The binder covered a surface of the archaeal cell division protein SepF that was built mostly from β-strands. It offered a patch of hydrophobic side chains, charged residues around the rim, and a strand edge with backbone groups available for hydrogen bonding.

Target sequence: MFFSDSIVEFRLFLGVIFLGLMDKMFKKQEDNVDIEEFLNNLDVEEETMVEDADAYVKPISLTGDEDTAMVIAELRKGNIILLNIGDLSKRNAIKLRDLVKQIRNVADEINGDIARISTERILVTPAKVKIIKRKE

Starting binder, a 76-residue miniprotein: DEDDEEDASLRRIRAQLDALLEGILPDADVEAFARDVRDDDGDDYRVRVIRITNPADGDDDGASIAILIEEYPARR

Here is the predicted structure of the unmutated complex.
Amino acid sequence: MFFSDSIVEFRLFLGVIFLGLMDKMFKKQEDNVDIEEFLNNLDVEEETMVEDADAYVKPISLTGDEDTAMVIAELRKGNIILLNIGDLSKRNAIKLRDLVKQIRNVADEINGDIARISTERILVTPAKVKIIKRKE
Amino acid sequence: DEDDEEDASLRRIRAQLDALLEGILPDADVEAFARDVRDDDGDDYRVRVIRITNPADGDDDGASIAILIEEYPARR
Repeated sequence: MFFSDSIVEFRLFLGVIFLGLMDKMFKKQEDNVDIEEFLNNLDVEEETMVEDADAYVKPISLTGDEDTAMVIAELRKGNIILLNIGDLSKRNAIKLRDLVKQIRNVADEINGDIARISTERILVTPAKVKIIKRKE
Repeated sequence: DEDDEEDASLRRIRAQLDALLEGILPDADVEAFARDVRDDDGDDYRVRVIRITNPADGDDDGASIAILIEEYPARR
């Protein structure tokens, strides 16, 4: 049975996210903001912000579907992938294009990026990491 | 100092890329630096940049790849 209470909880959840953004904005005005007094007057459990995991660069050789799933999982973890396509590019270029297309689709979905950096290497980046080429 | 810790993370990623690319792009130059950027609201934020420059691609066709890692606003 649906109640108006479910809508209220959804709005409260959005309000908590908005307060987190406001808190970051207030840090920029440190001279004019009594942030220390504000925090002292709150009954606060220190919210652990979702901490940025340290990004790692992980080399993965792309040989088949299992490796593709591993690449996607690492991208969703926030890691940078240095993809080795040398084996598949020689054995089965059609399969290579299919797998790279799948990886590109995921990278696009998460607002990451993908770029070929050499004949046999592709760089795939997660969200918040962009690849800028000097030349079009 | 907080800048040193940010630099440590950036140096780690740069070192990983440099090691991985050594056998692939041995002539490539891997640079890592932080760049302060100001948005339209006047807020400062820091972008970590890793630039890979491969001279084998030539000047006119030169392929410099920069990896930008966006950060939250910078602290004073």

All structures and outcomes described here were computed, and none was tested by experiment.

In the starting design, the binder's first helix lay across target V57, P59 and L82, while its third strand paired with the target backbone from K128 to R134. Each variant was made from the baseline, the best design up to that point, and compared with it.

## Variant 1: R12Y, L21I, L25V

The predicted effect of R12Y, L21I and L25V on binding was negative. Binder R12 had formed a salt bridge with target D54 and a hydrogen bond to the A55 backbone, while binder L21 and L25 had rested on target L82 and S118. The variant had no reliable pose. Tyrosine cannot supply arginine's positive charge, which may have mattered, but the three changes could not be separated.

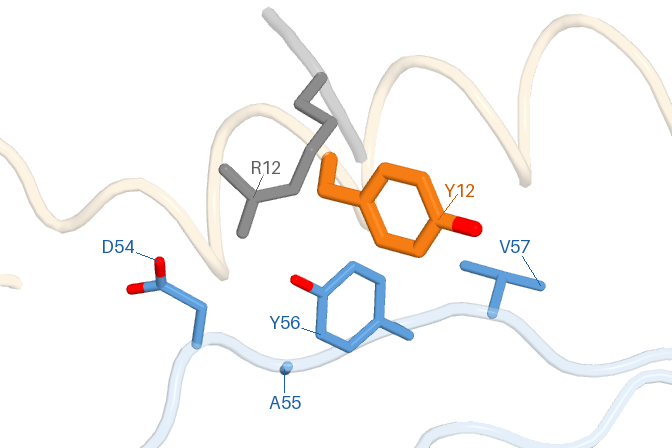
R12Y near target D54, A55, Y56 and V57, with the old side chain gray, the new one orange and the target's residues blue. Only one of the repeated predictions is pictured each time, with dashes for its possible hydrogen bonds; the text counts only contacts that most of the models share.

## Variant 2: Q16L

Were the binder to take on Q16L, the expected result would be a loss of binding. Glutamine had done two jobs, packing against target Y56 and V57 and hydrogen bonding to the V57 backbone. Leucine has no polar group for the second job, a plausible reason why the complex could no longer be modelled with confidence.

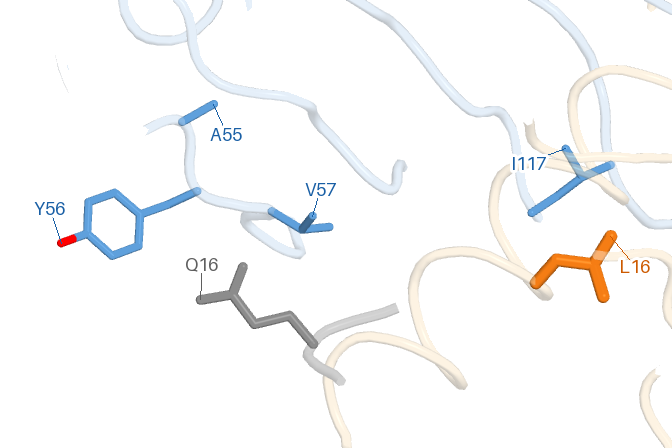
Q16L beside target A55, Y56 and V57, laid onto the baseline pose.

## Variant 3: L21Y, R75Q

For L21Y with R75Q, the computed verdict was a loss, and no dependable pose emerged. Binder L21 had touched target L82, whereas R75 had no steady partner. Suspicion therefore fell on the bulkier, more polar tyrosine, although it was not tested alone.

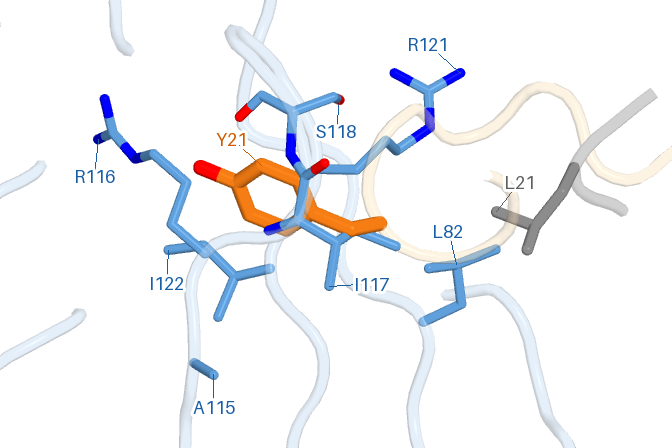
L21Y near target L82, I117 and S118, laid onto the baseline pose.

## Variant 4: I13L, D60M, I65W

The modelled effect of I13L, D60M and I65W was strongly positive, and all three entered the baseline. Binder I13 had only grazed the target, but leucine, which branches farther from the backbone, settled against target A55 and Y56. Binder I65 had packed on target I117. Tryptophan kept that contact, reached I131 and K133, and hydrogen bonded to the R116 backbone, as its ring NH allows. M60 had no steady partner, where aspartate had brushed target K135.

The pose shifted, adding a backbone hydrogen bond between binder G62 and target E136, and a contact between binder Y72 and target M49. The new packing at positions 13 and 65 offered a likely explanation, but no single change could be credited.

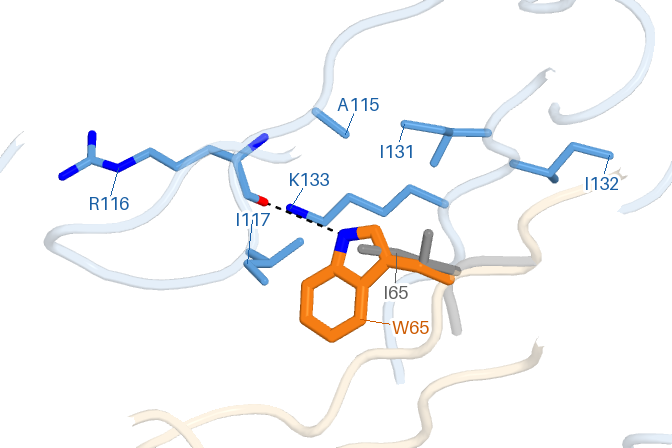
I65W among target R116, I117, I131 and K133.

## Variant 5: L21F

With L21F, the binder would be expected to suffer a large loss of binding. In this baseline, binder L21 only lightly touched target L82 and I117, yet phenylalanine left the complex without a credible pose. Since the replacement was also hydrophobic, shape was the likelier problem: a light contact need not mean room for a rigid ring.

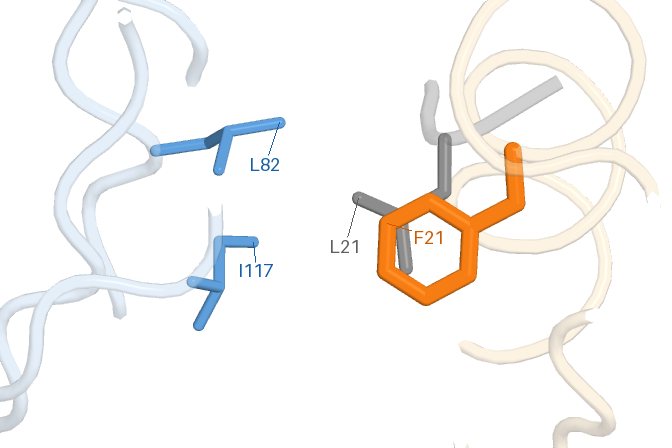
L21F beside target L82 and I117, laid onto the baseline pose.

## Variant 6: Y72E

Y72E drew a neutral prediction and was not kept. The tyrosine had lain against target M49 and K128, and glutamate found no lasting partner. As the pose shifted, binder L21 gained packing on target L82, while binder G62 lost its bond to target E136. The tyrosine's contacts appeared dispensable.

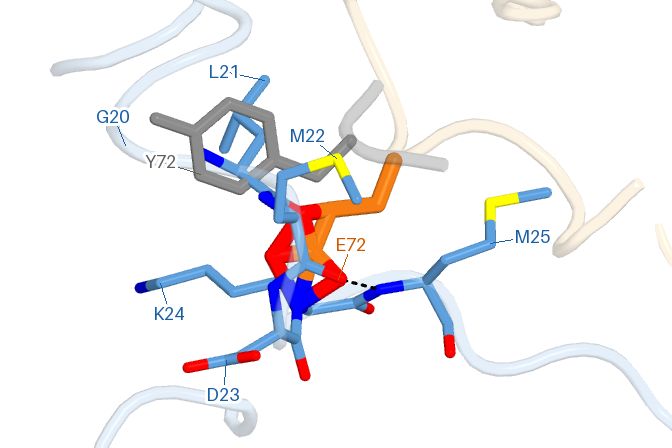
Y72E shown with the target stretch from G20 to M25.

## Variant 7: F33Y, L68N, R75K

The predicted effect of F33Y, L68N and R75K was neutral, so the baseline stood. Binder F33 had touched target M25, a contact that tyrosine did not keep, and position 75 remained unengaged. Binder L68 had packed on target I132 and paired with the K130 backbone. Asparagine paired with the I132 backbone instead, in a different pose. A similar outcome thus concealed a different arrangement.

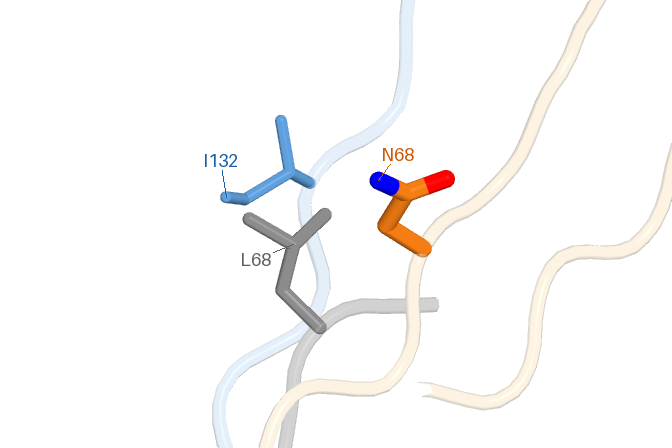
L68N next to target I132.

## Variant 8: I69F

Were the binder to adopt I69F, the predicted result would be better binding, and this change joined the baseline. Isoleucine had touched only target V129, whereas phenylalanine reached both V129 and I80. The ring probably filled hydrophobic space that the shorter side chain had left open. In the shifted pose, binder L21 packed on target L82, while binder R12 lost its hydrogen bond to target A55 and binder Y72 left target M49.

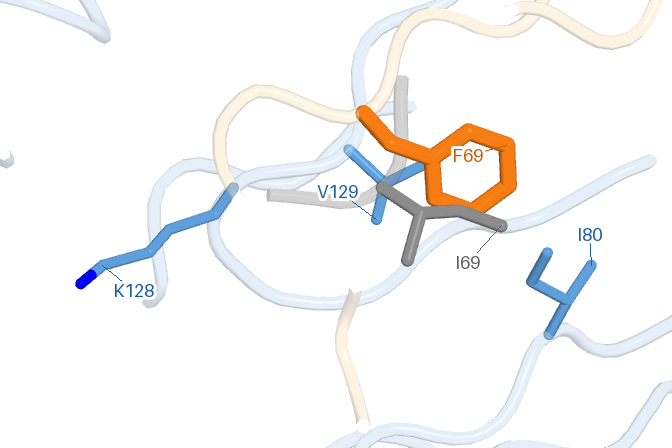
I69F with target I80, K128 and V129.

## Variant 9: A63E

The computed verdict on A63E was neutral, and it was set aside. Alanine had skimmed target R134, K135 and E136. Glutamate formed a salt bridge with target K133 as the pose moved. Charge pairs near solvent often yield little because both partners must shed water, which may have been the case here.

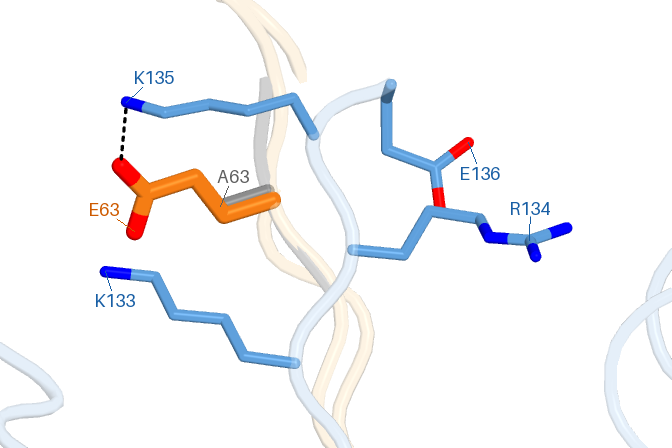
A63E near target K133, R134, K135 and E136.

## Variant 10: Q16W

The modelled effect of Q16W was strongly negative, with no trustworthy pose. Tryptophan can donate a hydrogen bond, but its large ring probably could not reproduce glutamine's fit against target Y56 and the V57 backbone. Together with Q16L, this suggested that the site needed a slim side chain with a polar tip.

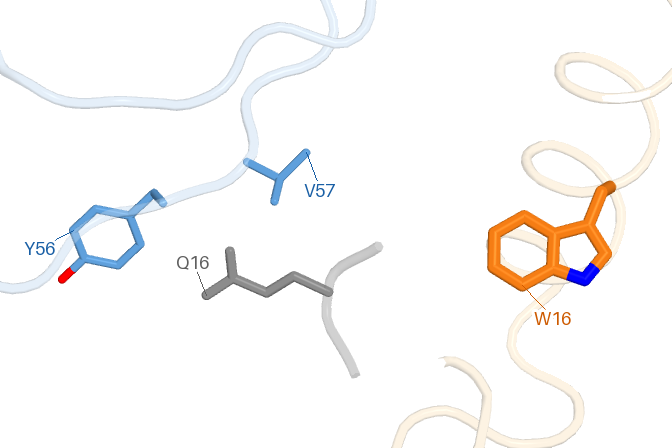
Q16W beside target Y56 and V57, laid onto the baseline pose.

## Variant 11: L17Y, L20Q, Y45Q

Were L17Y, L20Q and Y45Q introduced, a large loss of binding would be expected. Binder L17 had rested on target V57, and L20 on V57, P59 and L82, while binder Y45 scarcely met target I17. The variant could not be placed reliably. Added bulk and polarity on the hydrophobic patch were plausible causes, though their shares were unknown.

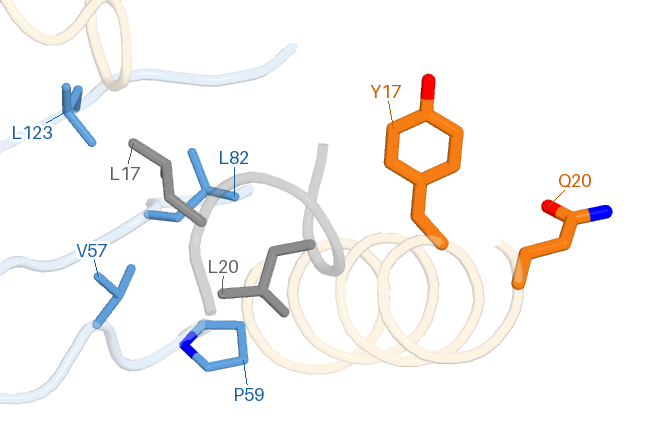
L20Q and L17Y near target V57, P59 and L82, laid onto the baseline pose.

## Variant 12: L20F, E71I

For L20F with E71I, the prediction was a large loss, again without a dependable pose. Phenylalanine may have crowded the site on target V57, P59 and L82 that leucine had occupied. Isoleucine, meanwhile, removed the charge behind binder E71's salt bridge with target K128. Either could have been responsible.

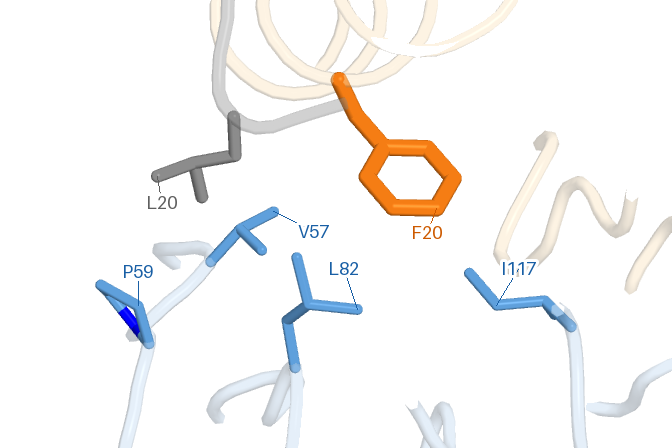
L20F near target V57, P59 and L82, laid onto the baseline pose.

## Variant 13: I24V

The predicted effect of I24V was negative. Both side chains packed on target R121, and the shifted pose even restored the hydrogen bond from binder R12 to the target A55 backbone. Valine, one carbon smaller, may have covered less of R121, but the contacts alone did not explain the loss.

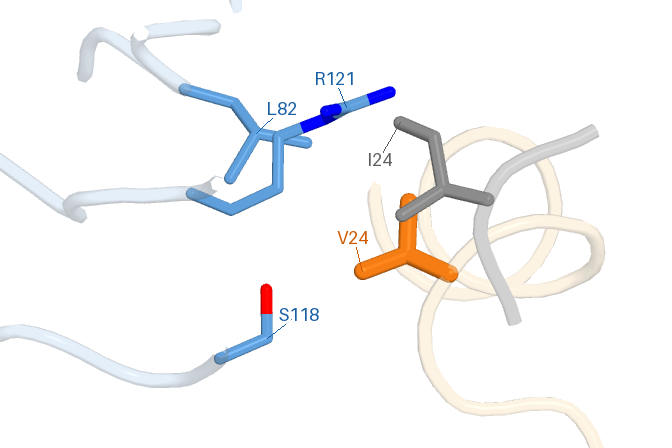
I24V with target L82, S118 and R121.

## Variant 14: Q16Y, D41W, D61Y

Given Q16Y, D41W and D61Y, the binder would be expected to bind far more weakly. Binder D41 had no steady target contact, and D61 had only grazed target K135. Q16Y, however, displaced the glutamine that bonded to the target V57 backbone. The lack of a reliable pose matched the earlier changes at position 16, although the other two could have contributed.

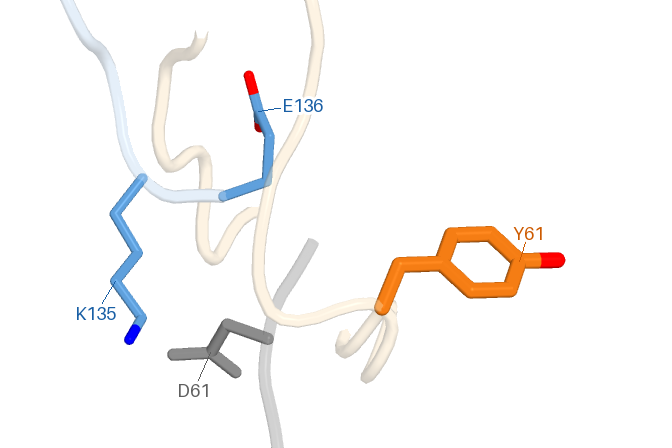
D61Y near target K135 and E136, laid onto the baseline pose.

## Variant 15: R38Y

The computed verdict on R38Y was a large loss. This arginine, in the binder's first strand, had no steady contact with the target, yet the variant had no convincing pose. The interface contacts gave no explanation, and an effect on the binder's own fold was only a possibility.

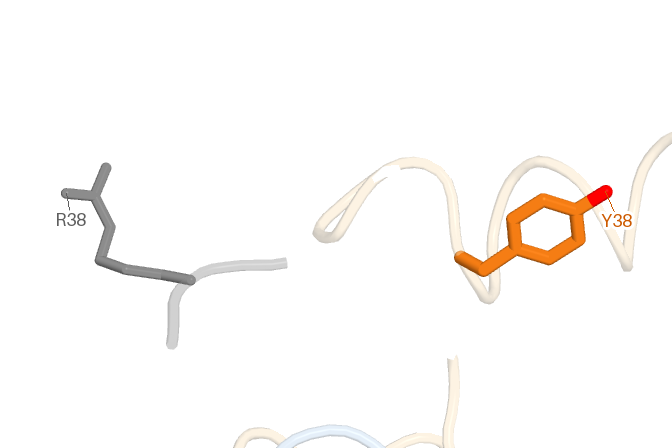
R38Y, with no target residue close enough to be drawn.

## Variant 16: L21W, Y45W, R76Q

The modelled effect of L21W, Y45W and R76Q was strongly negative, and the pose became uncertain. Binder L21 had packed on target L82, whereas Y45 had just brushed target I17 and R76 had no steady partner. Tryptophan was not isolated here, but the result agreed with L21F in suggesting that rings fitted poorly at position 21.

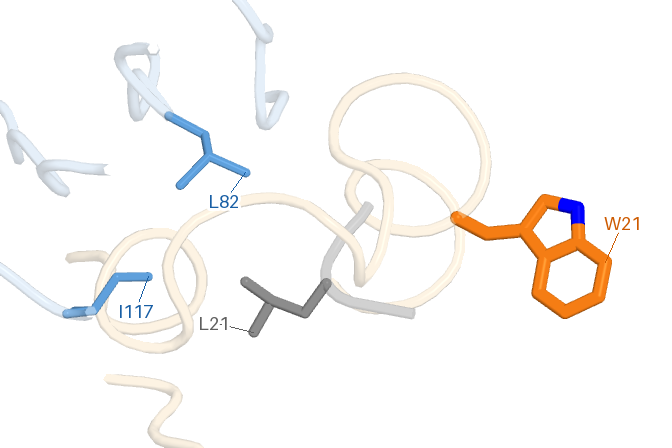
L21W beside target L82 and I117, laid onto the baseline pose.

## Variant 17: D1S, A34Y

Were the binder to take on D1S and A34Y, the predicted result would be improved binding, and both were kept. Neither the binder's N-terminal residue nor position 34, in its first strand, made steady target contact before or after. The pose shifted, but the gain could not be traced to a contact or to either change alone.

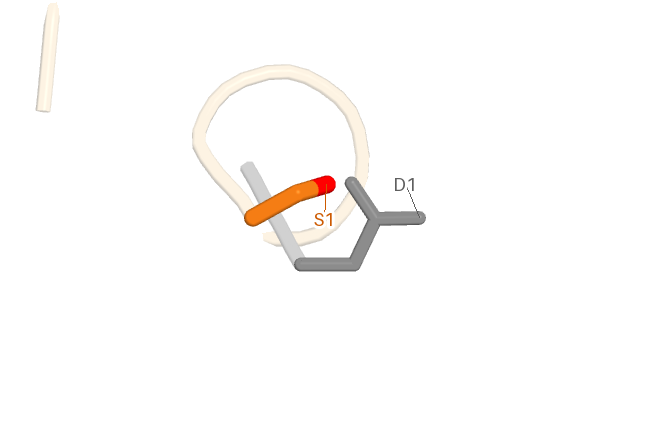
D1S, with no target residue close enough to be drawn.

## The final design and its interface

Variant 17 was the best design overall, carrying D1S, I13L, A34Y, D60M, I65W and I69F. Its interface was modelled with confidence, and its predicted binding was far better than that of the starting design.

Final sequence: SEDDEEDASLRRLRAQLDALLEGILPDADVEAFYRDVRDDDGDDYRVRVIRITNPADGDMDGASWAILFEEYPARR

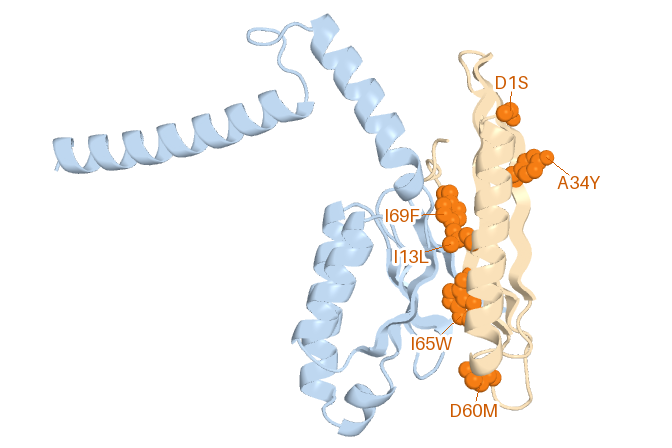
The whole final complex, with the target pale blue, the binder pale orange and the side chains that differ from the start as orange spheres.

The predictions favored a binder that joined the target's sheet and covered the hydrophobic surface beside it. Binder G62, S64, A66, L68 and E70 paired through their backbones with target E136, R134, I132, K130 and K128. Along this strand, large aromatic side chains suited two sites: F69 on target I80 and V129, and W65, which arrived with other changes, on I117, I131 and K133. Between them, binder I67 packed on target L123.

On the helix, the predictions favored aliphatic side chains. Leucines at 13, 17, 20 and 21 covered target A55, Y56, V57, P59, I80 and L82, and isoleucine did better than valine at 24, against target R121. Position 16 called for glutamine, which both packed and bonded to the target V57 backbone. At the rim, binder R12, D61 and E71 complemented the charges of target D54, K135 and K128, though none was tested alone and an extra salt bridge to K133 brought no predicted gain.

The changes to avoid were leucine or a ring at 16, a ring at 21 and, on less direct evidence, rings or polar groups at 17 and 20. The predictions also favored keeping binder R38, even though it made no steady contact with the target.